# Recognition of a DUF5659 domain by a helical minibinder

The target is a DUF5659 domain-containing protein from Bacillaceae, possibly a single domain of it: MIKEKYYFCYSTNLSEYLREEKGIEAICNAFHHKTKKRFWLFEKTDELKIALAEYTKNGNNLGLR

The starting design is an 86-residue minibinder: SDEVDLKRALVRMIRKLRRGEVPPSLRPFYREPELLVEYMRANFADDRRVMRRLRRLEREIEREPDLAAKLRRVLDRVEEILRDLQ

Here is the predicted structure of the unmutated complex.
Amino acid sequence: MIKEKYYFCYSTNLSEYLREEKGIEAICNAFHHKTKKRFWLFEKTDELKIALAEYTKNGNNLGLR
Amino acid sequence: SDEVDLKRALVRMIRKLRRGEVPPSLRPFYREPELLVEYMRANFADDRRVMRRLRRLEREIEREPDLAAKLRRVLDRVEEILRDLQ
């Protein structure tokens, strides 16, 4: 249920794409860099779902990130 | 250390939620206190003692119909967990 409404993003490249290229704001940021996975929390809006689909489709084409 | 930095960041977030100082990005935690429980799980997935306490908390709040009371309980329990992380 929570995972249906919120996306836990553990990819730095994807998070950068979402935040910087698509302008989608994360709810909060990773707290650990050493012992925990770094992650960003997003709300699963229609905008996010579209951006995720675009990233998957275009993943290699935008590989500069 | 990194664990101390995580604890301090989480305590600050809890304090903001308690005071109602809620920037738009933190509003989901107000709307769904269960999200804070999941956020804690993501941060402490490898700590069995914390995970057990979070599971107990999840069961407690499932039975709580009042959103404000649910939020208060989550904030109280999470802060207790953070305090005990020594």
């Amino acid at each position: 249920m929570i995972k249906e409404k919120y996306y836990f993003c553990y990819s730095t490249n994807l998070s950068e794409y979402l935040r910087e290229e698509k302008g989608i704001e994360a709810i909060c940021n990773a707290f650990h860099h050493k012992t925990k996975k770094r992650f960003w929390l997003f709300e699963k809006t229609d905008e996010l779902k579209i951006a995720l689909a675009e990233y998957t489709k275009n993943g290699n084409n935008l590989g500069l990130r | 250390s990194d664990e101390v930095d995580l604890k301090r960041a989480l305590v600050r977030m809890i304090r903001k939620l308690r005071r109602g100082e809620v920037p738009p990005s933190l509003r989901p935690f107000y709307r769904e206190p269960e999200l804070l429980v999941e956020y804690m799980r993501a941060n402490f997935a490898d700590d069995r003692r914390v995970m057990r306490r979070l599971r107990r908390l999840e069961r407690e709040i499932e039975r709580e119909p009042d959103l404000a009371a649910k939020l208060r309980r989550v904030l109280d329990r999470v802060e207790e967990i953070l305090r005990d992380l020594q």

The site lies mainly on the target's strands, which present Tyr6, Phe8, Ile27, Cys28, Phe39 and Leu41. Together with Ile2, these form a largely hydrophobic surface, accompanied by the charged Lys5 and Glu43 and the polar Tyr10, His32 and His33. The binder meets it chiefly with its second and third helices and the loop between them.

All structures and binding effects here come from computation, not measurement, and may be mistaken. Each trial alters the best design so far, called the reference, and is judged against it. Substitutions, always in the binder, carry forward only when the variant becomes the reference.

## The strand surface and its borders

Trial 1 makes the substitution F29V in the second helix, where Phe29 rests against target Ile27, Cys28 and Leu41. Computed binding goes down, and no reliable bound arrangement emerges. Valine probably cannot span the surface covered by the ring, and its branched side chain is less suited to a helix.

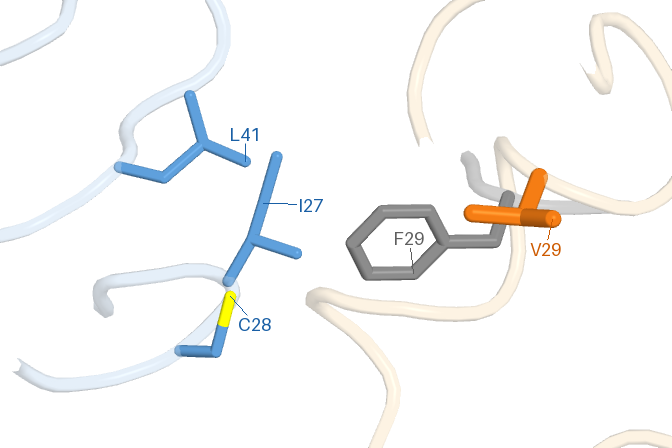
F29V overlaid on the reference pose, with the old side chain in gray, the new one in orange and target Ile27, Cys28 and Leu41 in blue. These views use one predicted model apiece and draw its polar contacts as dashes; the text goes by what most predictions agree on, which may be fewer bonds.

In trial 2, Y39L replaces a third-helix tyrosine that touches target Cys28 and Phe39 and hydrogen-bonds to the backbone of Asn29. The variant is predicted to bind worse, and its placement is uncertain. In this setting, the interface may depend on the tyrosine's reach or its hydroxyl.

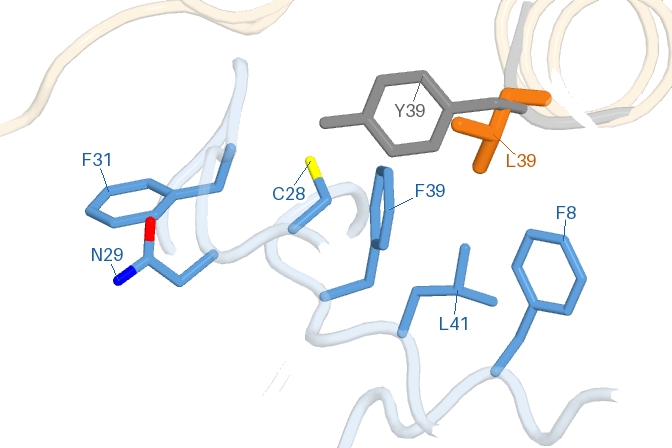
Y39L beside target Cys28, Asn29 and Phe39.

Trial 3 combines A9L, F44S and A45M, at positions without a lasting target contact. The calculation disfavors the combination and gives no dependable complex. An effect on the binder's own helix packing is possible, but the contacts offer no explanation.

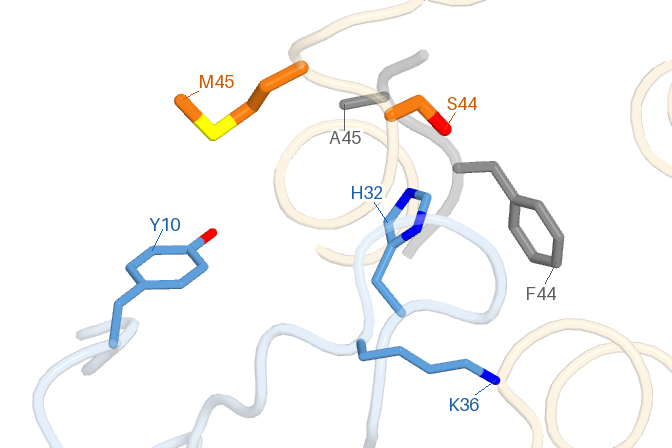
F44S and A45M near target Tyr10, His32 and Lys36.

Trial 4 introduces S25I, E32W and E38V. Binder Ser25 grazes target Ile27, Glu32 forms a salt bridge with target Lys5 and a hydrogen bond with Tyr6, and Glu38 lies against target Ile2. Predicted affinity decreases, leaving the binding mode unresolved. Losing the polar bonds of Glu32 is a plausible cause, though the substitutions cannot be separated.

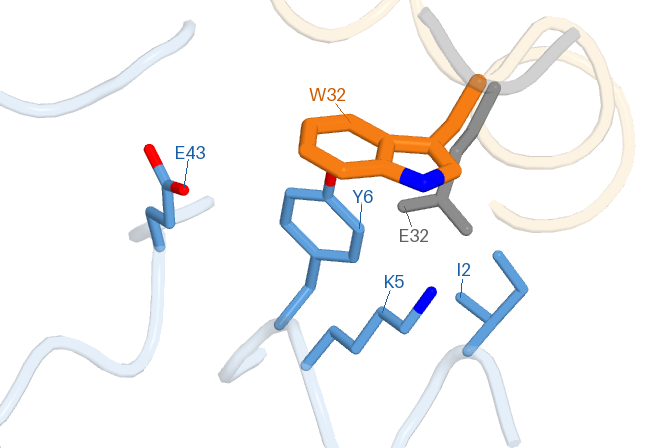
E32W overlaid on the reference pose, with target Ile2, Lys5, Tyr6 and Glu43.

Trial 5 brings together L6S, A9R and Y39R. Binder Leu6 touches target His32, Ala9 has no regular partner, and Tyr39 meets target Cys28, Asn29 and Phe39. The set is predicted to be damaging, and no new contacts can be assigned. A charge placed against hydrophobic side chains could contribute, as could either change in the first helix.

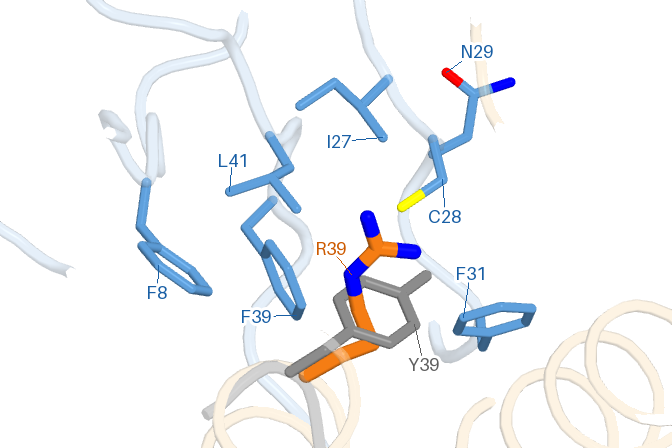
Y39R overlaid on the reference pose, among target Cys28, Asn29, Phe39 and Leu41.

In trial 6, L35A shortens a third-helix leucine nestled among target Ile2, Tyr6 and Leu41. Computed binding goes down, with no well-defined complex. Alanine's methyl group probably leaves this hydrophobic space underfilled.

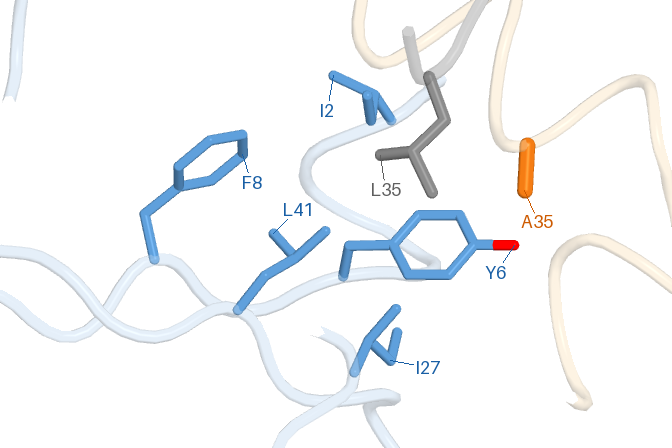
L35A facing target Ile2, Tyr6, Phe8 and Leu41.

Trial 7 tests A42S farther along that helix, where Ala42 sits against target Phe8 and Phe39. The variant is predicted to bind worse and cannot be placed with confidence. A hydroxyl on so short a side chain may give up its water without reaching another hydrogen-bond partner.

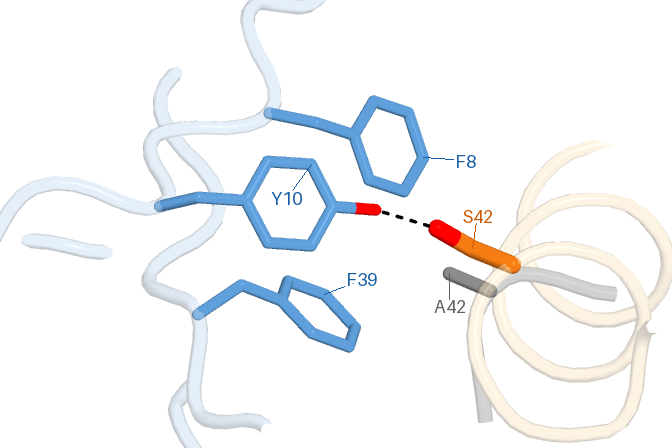
A42S beside target Phe8, Tyr10 and Phe39.

Trial 8 combines E3R, P28G and F44V. Of these binder residues, only Pro28 consistently engages the target, at Tyr6 and Ile27. Predicted affinity decreases, and the bound geometry is unclear. Glycine removes the proline ring and loosens the backbone, which may matter, although the other substitutions could share responsibility.

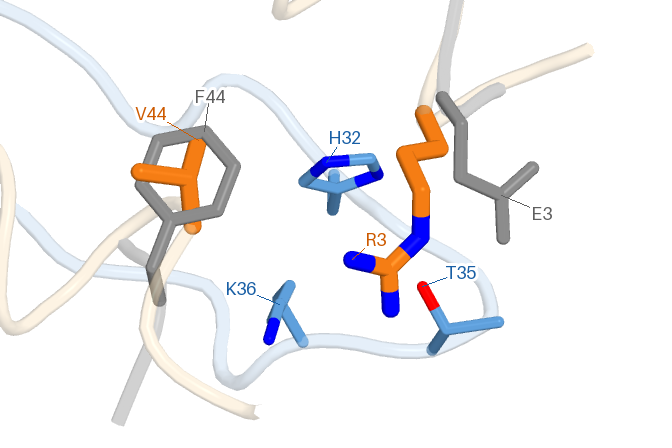
E3R and F44V overlaid on the reference pose, near target His32, Thr35 and Lys36.

Trial 9 returns to the alanine beside target Phe8 and Phe39 with A42H. Predicted affinity increases, and this variant becomes the reference. Binder His42 keeps those aromatic neighbors and reaches target Tyr10, both packing against it and forming a hydrogen bond. Elsewhere, binder Ser25 gains contact with target Glu25 and a hydrogen bond to the Ile27 backbone, while binder Leu26 settles against Ile27. Histidine seems to supply what serine could not: a flat ring for an aromatic neighborhood and enough length to satisfy its polar group.

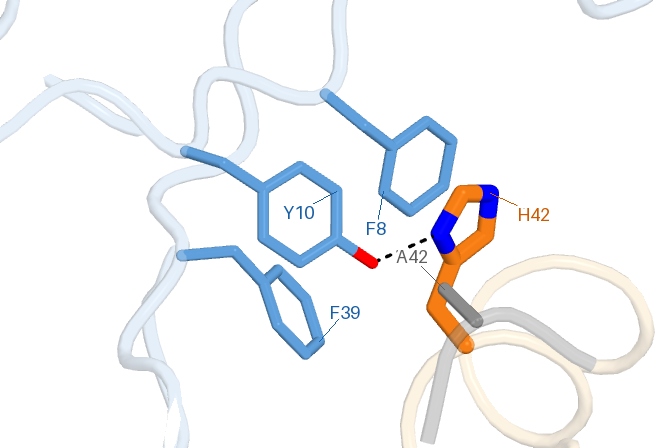
A42H beside target Phe8, Tyr10 and Phe39.

## Around target Lys5 and Tyr6

Trial 10 makes L35Y, replacing a leucine now surrounded by target Ile2, Tyr6, Phe8 and Leu41. Computed binding goes down sharply, and no trustworthy pose remains. Tyrosine is probably too bulky, or its hydroxyl too polar, for this space. Together with the alanine result, this suggests a preference for a medium-sized hydrophobic side chain.

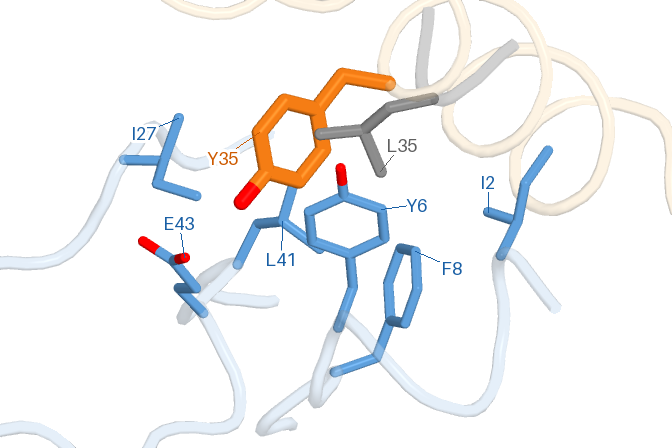
L35Y among target Ile2, Tyr6, Phe8 and Leu41.

In trial 11, E32V replaces the loop glutamate that pairs with target Lys5 and both touches and hydrogen-bonds to Tyr6. The substitution is predicted to be severely damaging, with the binder's position left in doubt. Valine can make neither polar bond, so the carboxylate appears important, though a change in loop shape could also contribute.

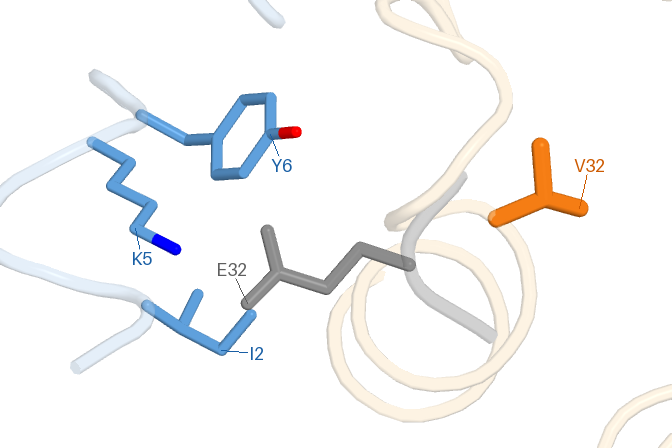
E32V overlaid on the reference pose, with target Ile2, Lys5 and Tyr6.

## The loop at target His33

Trial 12 places D47H in the loop after the third helix, where Asp47 only brushes target His33. The variant is predicted to bind far better and becomes the reference, carrying both His42 and His47. The new ring packs against target His33, probably offering a broader surface that sheds water more readily than a carboxylate. Some contacts disappear: binder Leu35 leaves target Phe8, Asp46 leaves target His32, and Asn43 loses a backbone hydrogen bond to target His33. A large predicted gain can thus accompany losses elsewhere.

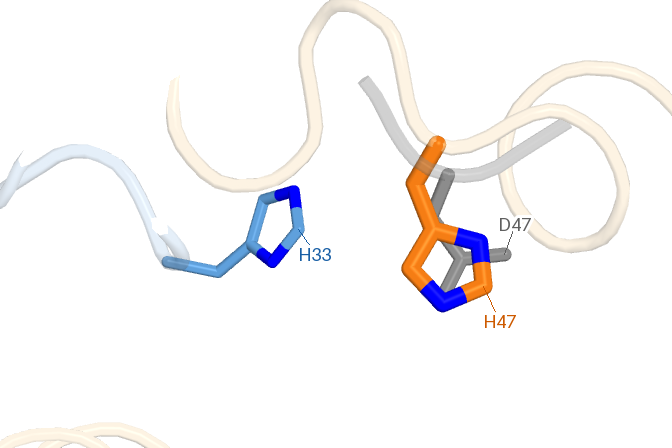
D47H next to target His33.

## Across the strands, from target Glu43 to Phe39

Trial 13 tests Y39L in the new reference, where Tyr39 contacts target Cys28, Ala30 and Phe39 and bonds to the Asn29 backbone. Predicted affinity decreases greatly. Leu39 reaches only target Phe39, and binder Ser25 and Leu26 lose their hold on target Ile27, including the backbone hydrogen bond. In this background, the shorter side chain appears to unsettle the neighboring helix as well.

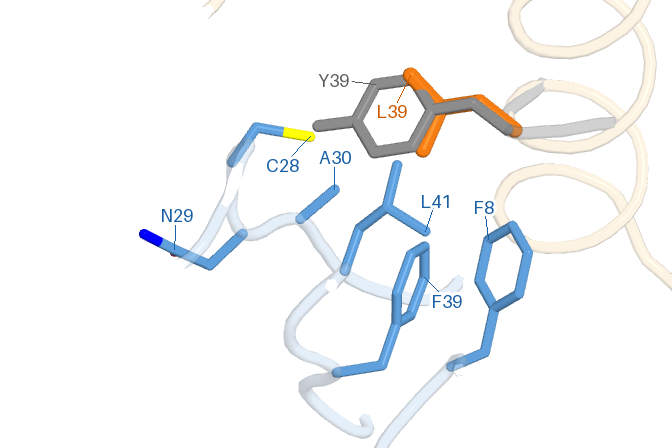
Y39L with target Cys28, Asn29, Ala30 and Phe39.

Trial 14 makes R31K in the second helix, where Arg31 forms a salt bridge with target Glu43. The calculation disfavors it. Lys31 finds no persistent partner, and binder Ser25 no longer packs against target Ile27. Positive charge alone seems insufficient, perhaps because the bridge needs arginine's longer reach and forked guanidinium group.

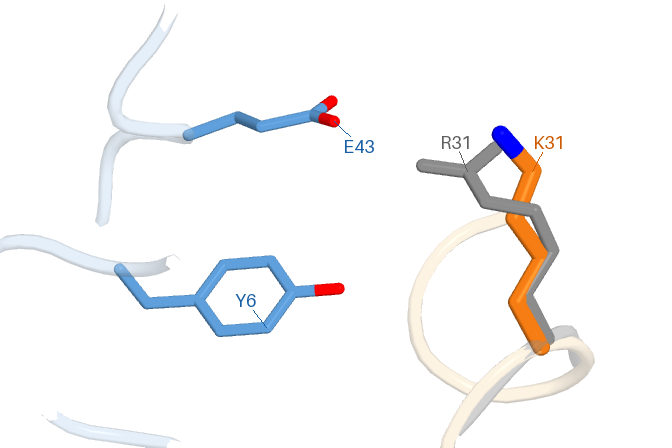
R31K near target Tyr6 and Glu43.

Trial 15 combines S25T, N43T and H47D. Binder Ser25 touches target Glu25 and Ile27 and bonds to the latter's backbone. Asn43 touches target Phe39 and shares a main-chain hydrogen bond with target His33, against which binder His47 rests. Computed binding goes down steeply.

Thr25 retains only target Glu25. Thr43 loses target Phe39 but adds to its backbone bonding with His33, which Asp47 scarcely reaches. Binder Asp46 regains target His32, while Ala45 loses its backbone bond to that residue and Leu26 leaves target Cys28. Reversing the substitution of trial 12 probably accounts for part of the decline, but its share is not isolated.

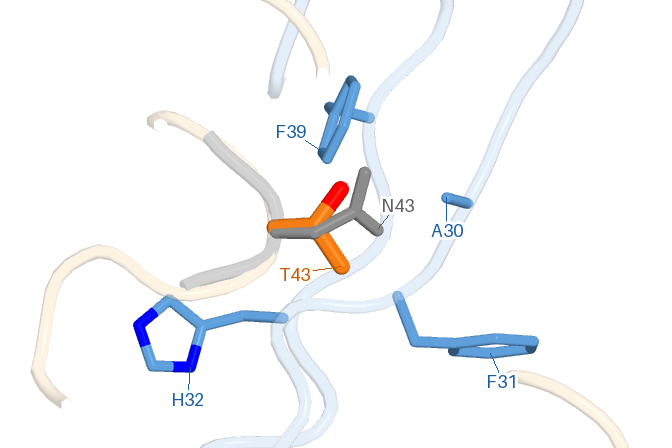
N43T with target Ala30, Phe31, His32 and Phe39.

Trial 16 introduces R31H, E32I and Y39W. Binder Arg31 pairs with target Glu43, Glu32 with target Lys5 and Tyr6, and Tyr39 covers target Cys28, Ala30 and Phe39 while bonding to Asn29. The combination is strongly disfavored by the calculation and yields no credible bound structure. Loss of the salt bridges would fit the single substitutions at positions 31 and 32, so tryptophan's own effect remains unknown.

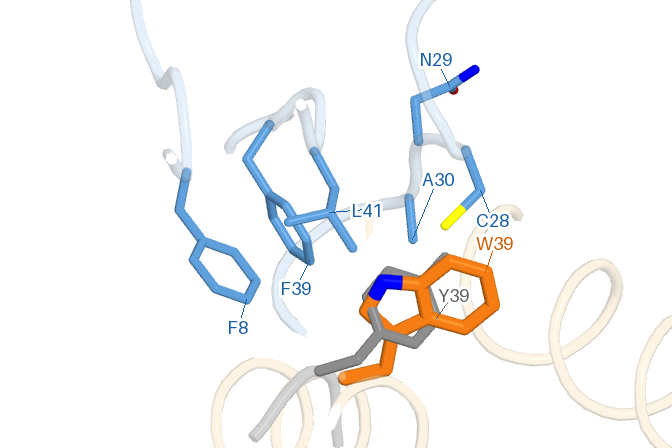
Y39W overlaid on the reference pose, with target Cys28, Asn29, Ala30 and Phe39.

Trial 17 joins V4R, Y39L and N43A. Binder Val4 has no sustained target contact, Tyr39 engages target Cys28, Asn29, Ala30 and Phe39, and Asn43 meets target Phe39 and the His33 backbone. The combination is predicted to be advantageous and becomes the reference.

Arg4 likewise has no regular partner. Leu39 touches target Cys28 and Phe39, while Ala43 gives up Phe39 but keeps the main-chain bond to His33. Binder Leu35 recovers target Phe8, although Leu26 loses target Cys28 and Glu34 loses target Ile2. Since Y39L alone is strongly disfavored in the same background, V4R, N43A or both must make the difference. One possibility is that alanine, small and helix-favoring, lets the leucine a turn away sit closer to the target.

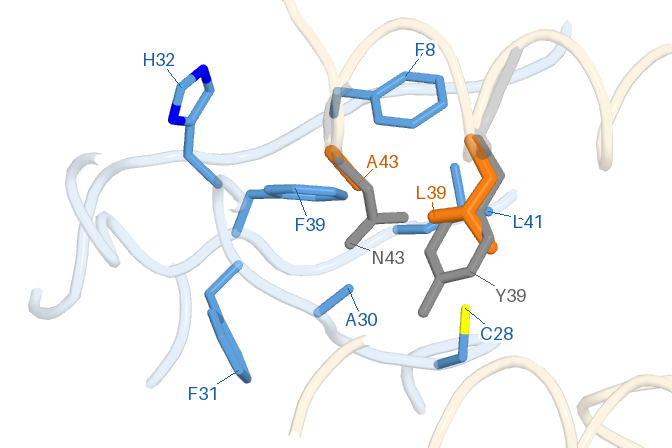
Y39L and N43A with target Phe8, Cys28, His32 and Phe39.

## The assembled interface

The best design carries V4R, Y39L, A42H, N43A and D47H. It is predicted to bind far better than the starting design, with a confidently modelled interface.

Its sequence is: SDERDLKRALVRMIRKLRRGEVPPSLRPFYREPELLVELMRHAFADHRRVMRRLRRLEREIEREPDLAAKLRRVLDRVEEILRDLQ

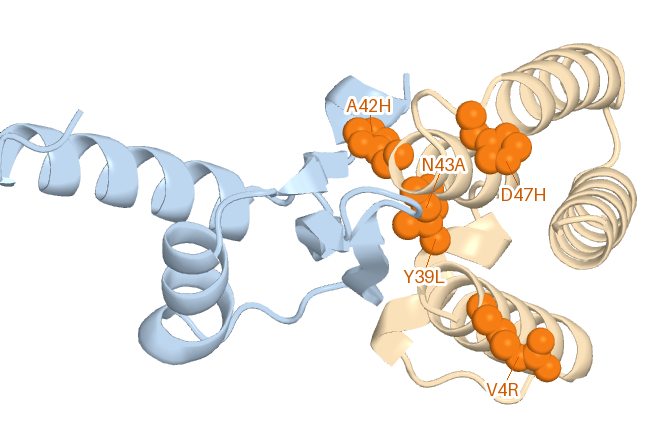
The whole final complex, with the target in pale blue, the binder in pale orange and side chains that differ from the start as orange spheres.

The predictions favor a closely fitted hydrophobic center. Binder Pro28 and Phe29 cover the region around target Ile27, while Leu35 fills the space among target Ile2, Tyr6, Phe8 and Leu41. Position 39 depends on its company: leucine is favored over tyrosine only alongside Arg4 and Ala43.

Around this center, the calculation prefers arginine at binder position 31 for target Glu43, and glutamate at 32 for target Lys5 and Tyr6. It favors histidine at 42 for target Phe8, Tyr10 and Phe39, and again at 47 for target His33. Hydrogen bonds from binder Ser25 and from the backbone at 43 and 45 complete the modelled interface.

The changes to avoid, by these predictions, are shrinking Phe29, making position 35 much smaller or larger, placing a short polar side chain at 42, and giving up the salt bridges, even through an exchange as mild as arginine to lysine.